# Substitutions in a minibinder against cytochrome c oxidase subunit 5A

The target was mitochondrial cytochrome c oxidase subunit 5A from Caenorhabditis elegans.

Target sequence: GHGDDIMEKWPADKFDNHFINYLNRPEIDGWEVRKALSELHDYDVIPDPKVVEAALRACRRVNDFALAVRFLEAIKIKCGAQKNRDTVYAYIVKQVEPVLKELGIDTPEQLGYGEPEFFVPEPEYWWEKKWYKDYGYDKHPNIQI

Starting binder sequence: MTLNALFSKARRLGRGEMDDAAKREYLEALEEAAEQLQNDPRMTEFQVVQLRGYLEVLDDQPLPPEDKARVARLLEVAEELAARVAAREAAEQ

Computed backbone of the complex, before any changes:
Amino acid sequence: GHGDDIMEKWPADKFDNHFINYLNRPEIDGWEVRKALSELHDYDVIPDPKVVEAALRACRRVNDFALAVRFLEAIKIKCGAQKNRDTVYAYIVKQVEPVLKELGIDTPEQLGYGEPEFFVPEPEYWWEKKWYKDYGYDKHPNIQI
Amino acid sequence: MTLNALFSKARRLGRGEMDDAAKREYLEALEEAAEQLQNDPRMTEFQVVQLRGYLEVLDDQPLPPEDKARVARLLEVAEELAARVAAREAAEQ
Repeated sequence: GHGDDIMEKWPADKFDNHFINYLNRPEIDGWEVRKALSELHDYDVIPDPKVVEAALRACRRVNDFALAVRFLEAIKIKCGAQKNRDTVYAYIVKQVEPVLKELGIDTPEQLGYGEPEFFVPEPEYWWEKKWYKDYGYDKHPNIQI
Repeated sequence: MTLNALFSKARRLGRGEMDDAAKREYLEALEEAAEQLQNDPRMTEFQVVQLRGYLEVLDDQPLPPEDKARVARLLEVAEELAARVAAREAAEQ
């Protein structure tokens, strides 16, 4: 972080609004979206569906469909235990389902992630991204480098 | 402790990284979080869903019978909170 971890010091709504306001900027570019999602993911939290919606809309605005799918997959893996995936992740997907349909974004499940159709999400340099191993992405059969 | 801060503990619990004392401390933190939600007029449905998810992970662990009973009571509280959010939203329509 930046010396002070805003997750630890801010109320949950201020934390959420920080990312929502950043992601909703109409002039945001692809580098800024990737940076914001990386920073959000580095915090040890599961984002509120409103934050997920803003992230999905930002990914669409910059035409980065793969990033949107990777972000959803990251949230699912981050939920960890199956009980938490069935509760929290499932809720998030249900809440953002209308946004996904509006934006034409398929979920990892709809893409048949055991058999990706036409692309594999790629880290730029997987050995340089601590989170890639911490969340098990290097063990996903469709993300091997 | 906020529900966001409790997420990291739920992950460690699901990976088997908590001893019995840590599990008891986590249960106590969840009881405090549930009480805070009961007293928060701005409580959101997502917060209730997070509380339920964290409780279900804990309930899936080997726990002493008295701790199992405490988790069961908290799951009932989570159901009551979910009903309160649903009633609030219905009244707003």

Every structure and binding outcome described here was computed rather than measured.

## Trial 1: Arg11Gln and Phe46Tyr

When the binder underwent Arg11Gln and Phe46Tyr, its complex was predicted to form about as readily, so the starting design remained the incumbent, the best so far. In binder helix 1, Gln11 gave up arginine's salt bridge with target Asp44 and hydrogen-bonded to target Tyr135. In helix 3, Tyr46 kept phenylalanine's packing and added hydrogen bonds to the target backbone at Ile46 and Pro47. A loss and a gain may have cancelled.

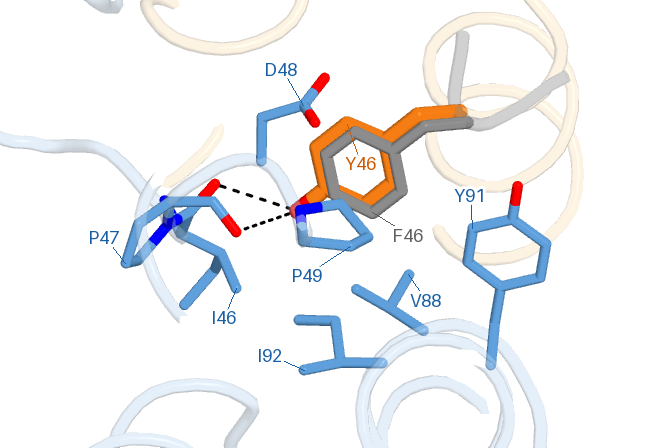
Phe46Tyr, with the old side chain gray, the new one orange and target residues including Ile46, Pro47 and Tyr91 blue. These views use one predicted model apiece and draw its polar contacts as dashes; the text counts only contacts that most of the models share.

## Trial 2: Arg11Asn and Arg42Glu

Carrying Arg11Asn and Arg42Glu, the binder was predicted to bind less readily than the incumbent. Salt bridges to target Asp44 and Asp13 disappeared. Binder Asn11 instead hydrogen-bonded to the backbone of target Lys78, while Glu42, in a binder loop, found no lasting partner, plausibly because it shared aspartate's negative charge. Either substitution could have been responsible.

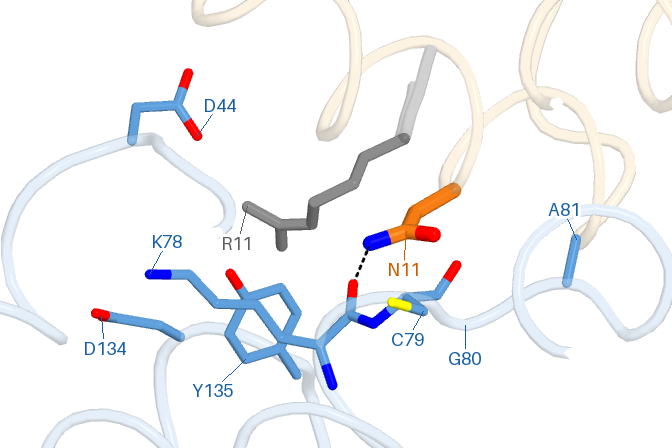
Arg11Asn with target residues including Asp44, Lys78 and Tyr135.

## Trial 3: Asp60Gln

In the computational screen, Asp60Gln was predicted to weaken binding. Both side chains, in binder helix 3, rested against target Lys83. Neutral glutamine may have sacrificed an attraction to that positive lysine, although the incumbent showed no salt bridge there.

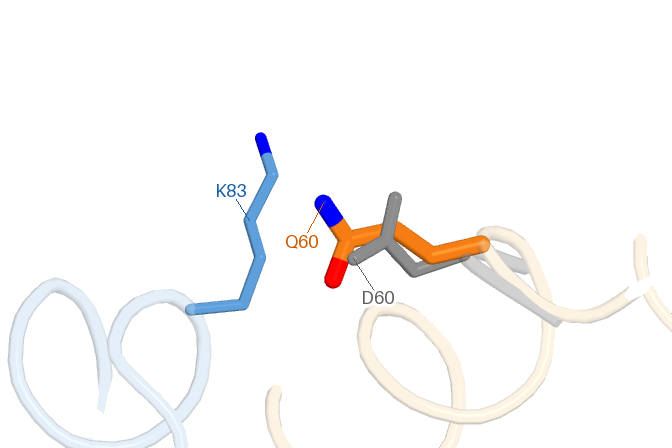
Asp60Gln with target Lys83.

## Trial 4: Phe46Glu

Following Phe46Glu, the complex was predicted to be far less stable. The binder's phenylalanine had nestled among target Pro47, Asp48, Pro49, Val88, Tyr91 and Ile92; with glutamate, the binder could not be placed reliably. Burying a negative charge in this largely hydrophobic patch, beside an aspartate, was probably too costly.

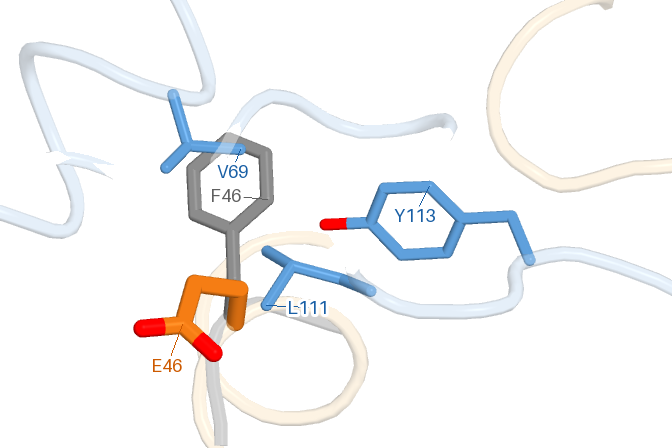
Phe46Glu, with the old binder laid onto the new pose and target Val69, Leu111 and Tyr113 drawn.

## Trial 5: Val49Tyr and Asp60Gln

When the binder underwent Val49Tyr and Asp60Gln, the complex was expected to form less readily. Val49, in binder helix 3, had touched target Thr87, Val88 and Tyr91, but the bulkier tyrosine lost Val88. Binder Gln60 stayed against target Lys83. Since Asp60Gln had already fared worse alone, the tyrosine's contribution was uncertain.

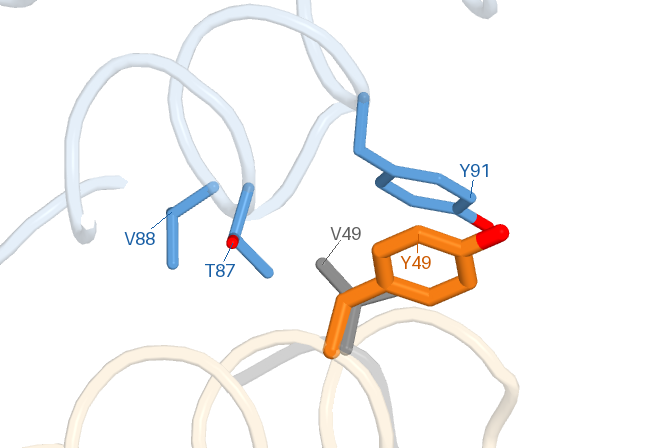
Val49Tyr with target Thr87, Val88 and Tyr91.

## Trial 6: Phe46Trp and Val49Glu

With Phe46Trp and Val49Glu, the binder was modelled as binding less readily. Tryptophan preserved phenylalanine's contacts and also reached target Ile46. Glutamate kept target Tyr91 but lost Thr87 and Val88, and binder Glu56 lost its hydrogen bond to that threonine. Replacing nonpolar packing with a charge seemed the likelier cause, though it was not tested separately.

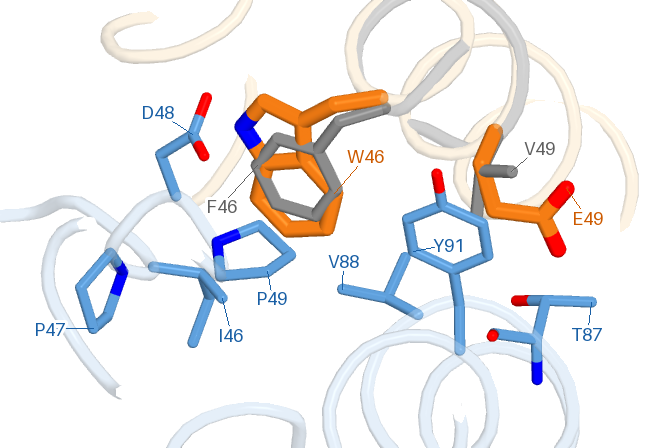
Phe46Trp and Val49Glu with target residues including Ile46, Thr87, Val88 and Tyr91.

## Trial 7: Glu56Gln

In the screen, Glu56Gln was predicted to leave binding about unchanged, and it was not kept. Like glutamate, the glutamine in binder helix 3 lay against target Lys83 and hydrogen-bonded to target Thr87. Length and hydrogen bonding apparently mattered more here than charge.

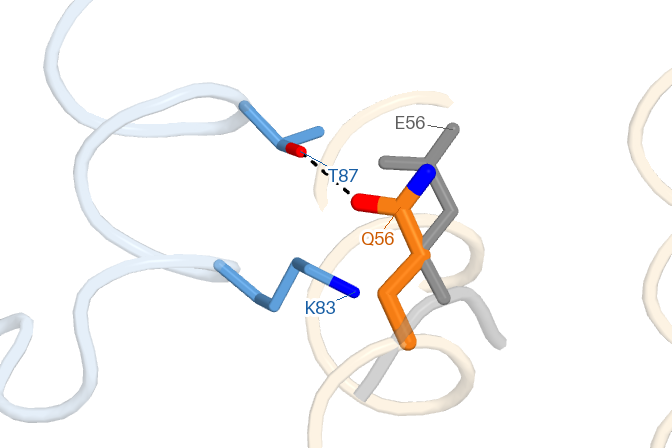
Glu56Gln with target Lys83 and Thr87.

## Trial 8: Ser8Ala and Phe46Tyr

Following Ser8Ala and Phe46Tyr, the complex was predicted to be slightly more stable, and this design became the incumbent. Binder Tyr46 retained the aromatic packing and added a hydrogen bond to the backbone of target Ile46. In helix 1, Ala8 only grazed target Asp44, against which serine had packed. Either tyrosine's hydroxyl or alanine's preference for helices could have supplied the small gain.

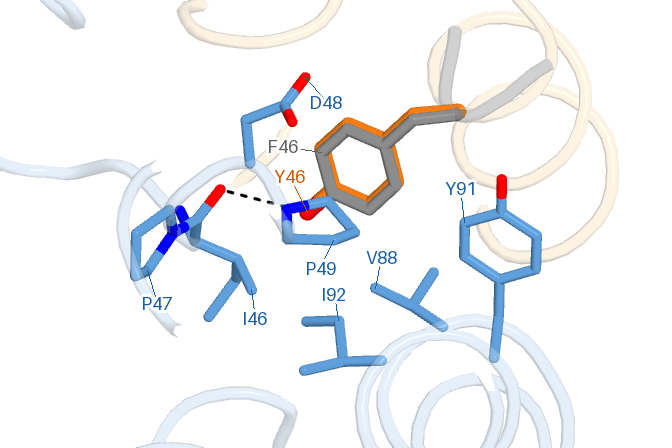
Phe46Tyr with target residues including Ile46, Pro49, Val88 and Tyr91.

## Trial 9: Arg11Leu and Gly53Arg

When the binder underwent Arg11Leu and Gly53Arg, the complex was predicted to form less readily. Nonpolar Leu11 lost the salt bridge to target Asp44 and made only glancing contacts. In binder helix 3, where glycine had hardly reached the target, Arg53 lay against target Lys83 and Val88 and hydrogen-bonded to Asn84. However, binder Val49 and Arg52 both lost target Thr87, so the added bulk may have disturbed neighbouring packing.

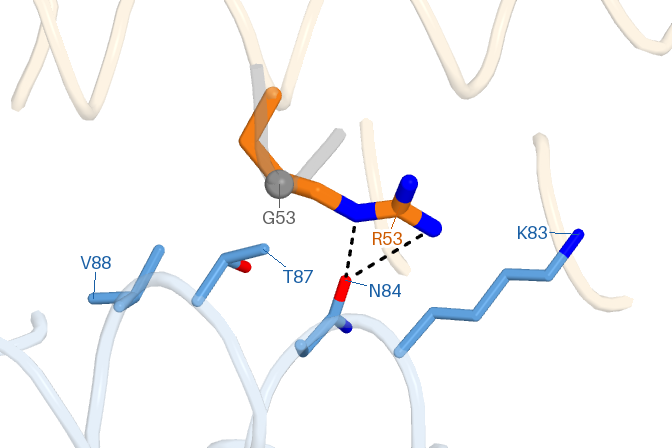
Gly53Arg with target Lys83, Asn84, Thr87 and Val88.

## Trial 10: Arg11Gln

Carrying Arg11Gln, the binder was expected to bind less readily than the incumbent. Glutamine traded the salt bridge with target Asp44 for a hydrogen bond to the backbone of target Lys78. Binder Val49, Arg52 and Glu56 also lost interactions with target Thr87, suggesting that in this design the arginine helped seat helix 3 as well.

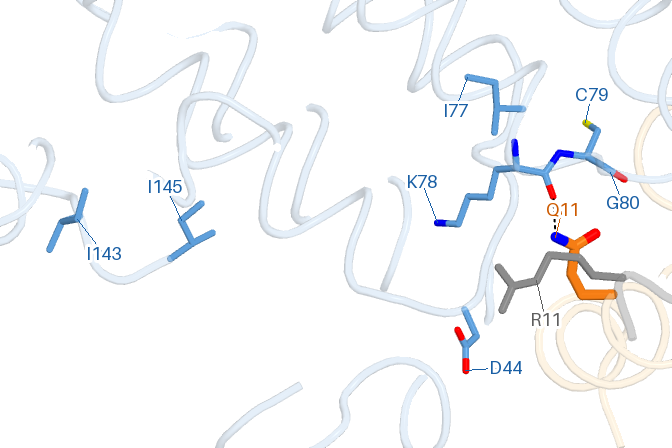
Arg11Gln with target residues including Asp44, Lys78 and Cys79.

## Trial 11: Arg15Val and Tyr46Val

In the screen, Arg15Val with Tyr46Val was predicted to strengthen binding, and both were carried forward. In binder helix 1, Arg15 had lacked a consistent partner, whereas valine packed against target Tyr135 and Tyr137. Binder Val46 lost the backbone hydrogen bond and kept only target Asp48, Pro49 and Tyr91. Meanwhile, binder Thr2 engaged target Met7, Glu8 and Lys9, as binder Phe7 left target Asp44, Val45 and Ile46. The new contacts may have outweighed the losses, but neither valine was tested alone.

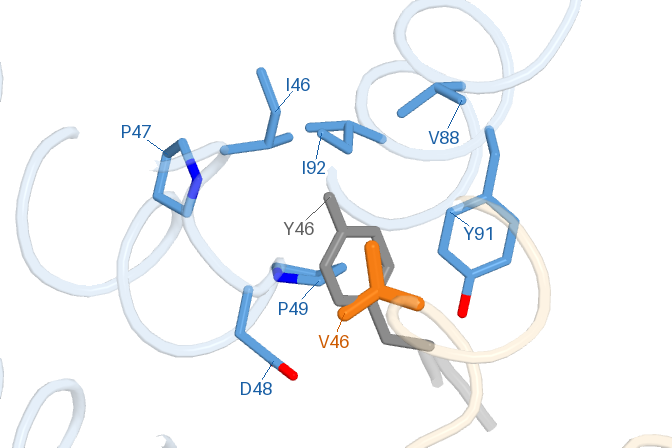
Tyr46Val with target residues including Asp48, Pro49 and Tyr91.

## Trial 12: Val49Phe and Tyr54Asn

Following Val49Phe and Tyr54Asn, the modelled complex was less stable. Binder Phe49 kept target Tyr91 but lost Val88, as tyrosine had, hinting that a ring fitted poorly here. Further along helix 3, the shorter Asn54 merely brushed target Asn84, where tyrosine had rested. Either loss of packing could have contributed.

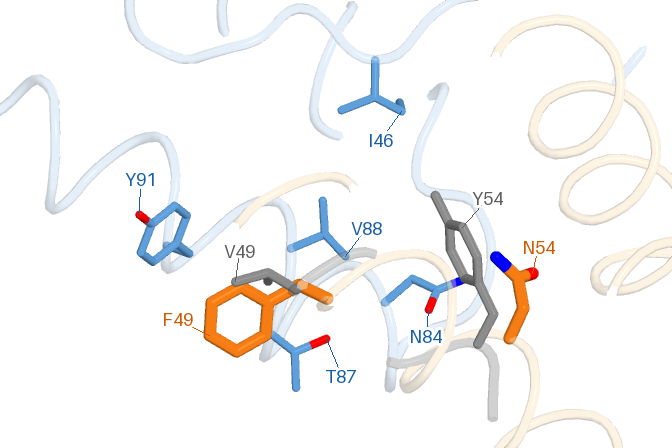
Val49Phe and Tyr54Asn with target residues including Asn84, Val88 and Tyr91.

## Trial 13: Arg11Asn

When the binder underwent Arg11Asn, the complex was predicted to form far less readily. The incumbent's arginine made a salt bridge and a backbone hydrogen bond with target Asp44, while touching target Ile46 and Cys79. Asparagine yielded no dependable binding arrangement. Short and neutral, it probably could replace neither arginine's reach nor its charge.

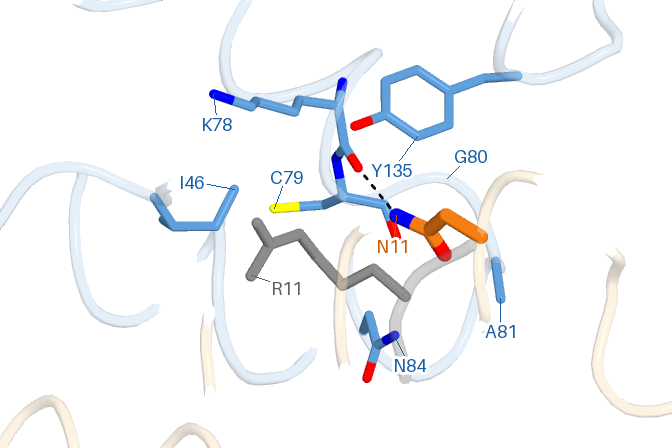
Arg11Asn with target residues including Ile46, Lys78 and Cys79.

## Trial 14: Arg11Asn and Glu56Ile

With Arg11Asn and Glu56Ile, the binder was predicted to bind far less readily. It shifted on the target, with Asn11 meeting target Gln82 and Tyr135 in place of Asp44. Binder Ile56 lost glutamate's contact with target Lys83. Arg11Asn alone had already caused a large setback, so the isoleucine's own effect was unclear.

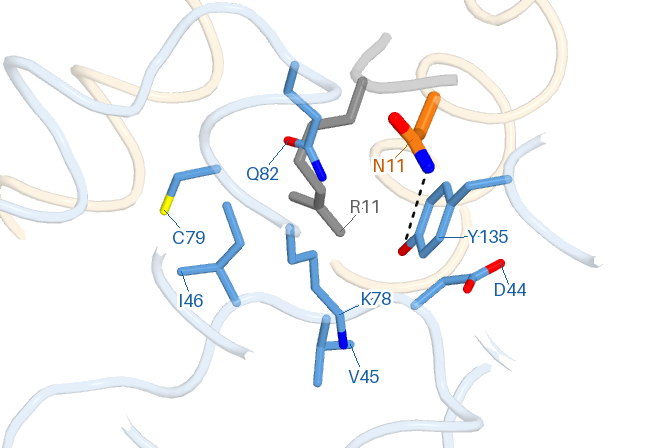
Arg11Asn with target residues including Asp44, Gln82 and Tyr135.

## Trial 15: Val15Gln and Val46Tyr

In the screen, Val15Gln with Val46Tyr was predicted to strengthen binding, giving a new incumbent. Binder Tyr46 regained target Pro47, Val88 and Ile92 and hydrogen-bonded to the target backbone at Ile46 and Pro47. Binder Gln15 gave up valine's packing against target Tyr135 and Tyr137. The contacts pointed to the restored ring and hydroxyl, although the pairing left the credit unresolved.

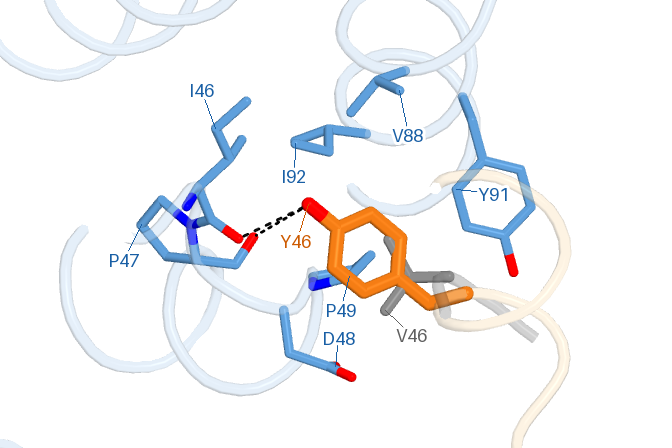
Val46Tyr with target residues including Ile46, Pro47, Val88 and Ile92.

## Trial 16: Arg11Lys and Tyr46Phe

Following Arg11Lys and Tyr46Phe, the complex was predicted to be about equally stable, and the incumbent stayed. Lysine preserved the salt bridge to target Asp44, and phenylalanine covered the hydrophobic patch, but both positions lost their hydrogen bonds to the target backbone. Those bonds may therefore have been modest contributors.

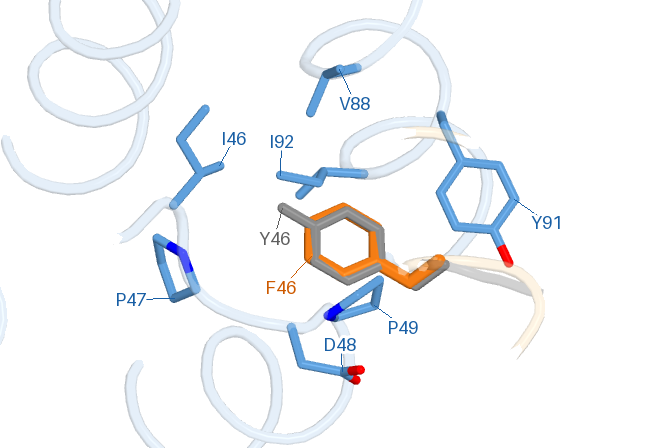
Tyr46Phe with target residues including Ile46, Pro47 and Tyr91.

## Trial 17: Arg11Gln

When this incumbent underwent Arg11Gln, the complex was predicted to form slightly more readily, and the substitution was kept. Glutamine lost the salt bridge but stayed against target Asp44 and Lys78, hydrogen-bonding to the latter's backbone. In trial 10, where the same substitution fared worse, it had lacked that packing. The new design also had a salt bridge from binder Arg12 to target Asp44, which may have made a charge at position 11 dispensable.

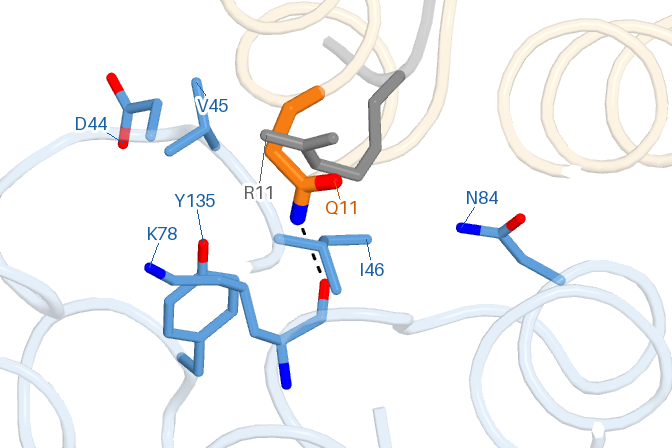
Arg11Gln with target residues including Asp44, Val45 and Lys78.

## Trial 18: Gln50Leu and Leu55Ala

Carrying Gln50Leu and Leu55Ala, the binder was expected to bind much as before, and neither was adopted. In helix 3, Leu50 packed against target Ile46 and Val88, which glutamine had only skimmed, while position 55 made no lasting target contact either way. Losses elsewhere, including the salt bridge from binder Arg42 to target Asp13, may have offset the added hydrophobic contact.

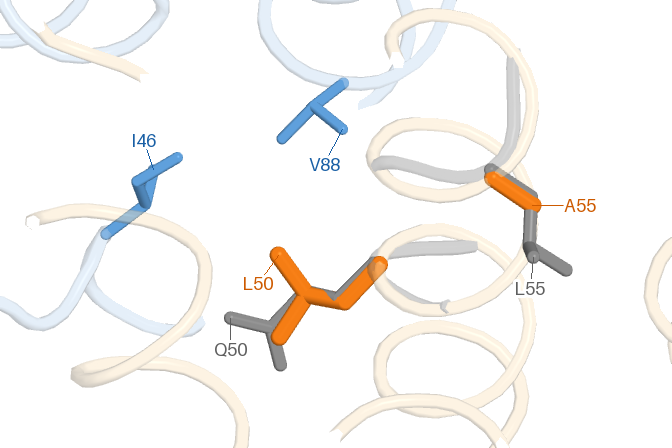
Gln50Leu and Leu55Ala with target Ile46 and Val88.

## What this target wants from a binder

The best design came from trial 17. It differed from the start by Ser8Ala, Arg11Gln, Arg15Gln and Phe46Tyr, and was predicted to bind far better, with a confidently modelled interface.

Final binder sequence: MTLNALFAKAQRLGQGEMDDAAKREYLEALEEAAEQLQNDPRMTEYQVVQLRGYLEVLDDQPLPPEDKARVARLLEVAEELAARVAAREAAEQ

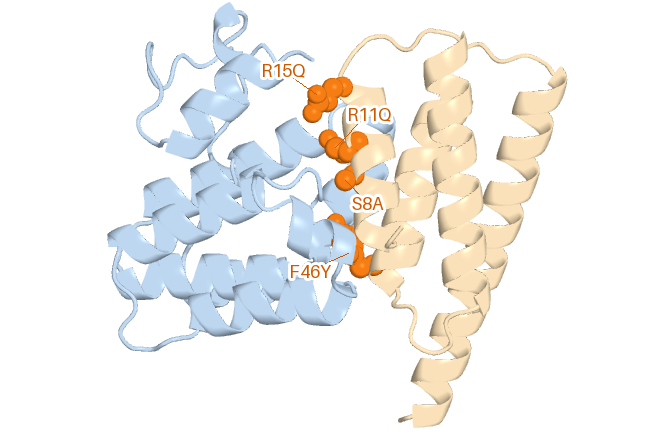
The whole final complex, with the target pale blue, the binder pale orange and side chains that differ from the start as orange spheres.

In binder helix 3, the predictions favored an aromatic ring at position 46, covering the target patch around Pro47, Pro49, Val88, Tyr91 and Ile92. Tyrosine added backbone hydrogen bonds, though its advantage over phenylalanine was never isolated. They also favored compact, nonpolar valine at 49, either glutamate or glutamine at 56 for target Thr87, and aspartate at 60 beside target Lys83.

In helix 1, the predictions favored a long polar side chain at position 11 and a positive charge near target Asp44, ultimately supplied by binder Arg12. Whether glutamine helped at 11 depended on the surrounding design. Binder Thr2, Gln15 and Arg42 extended the final interface to target Met7, Tyr135 and Asp13, respectively.

The predictions argued most strongly against glutamate at binder position 46 and asparagine at 11, and also against glutamine at 60. Aromatic or acidic residues at 49 appeared only in poorer designs, but always alongside another substitution, so the case for avoiding them was more tentative.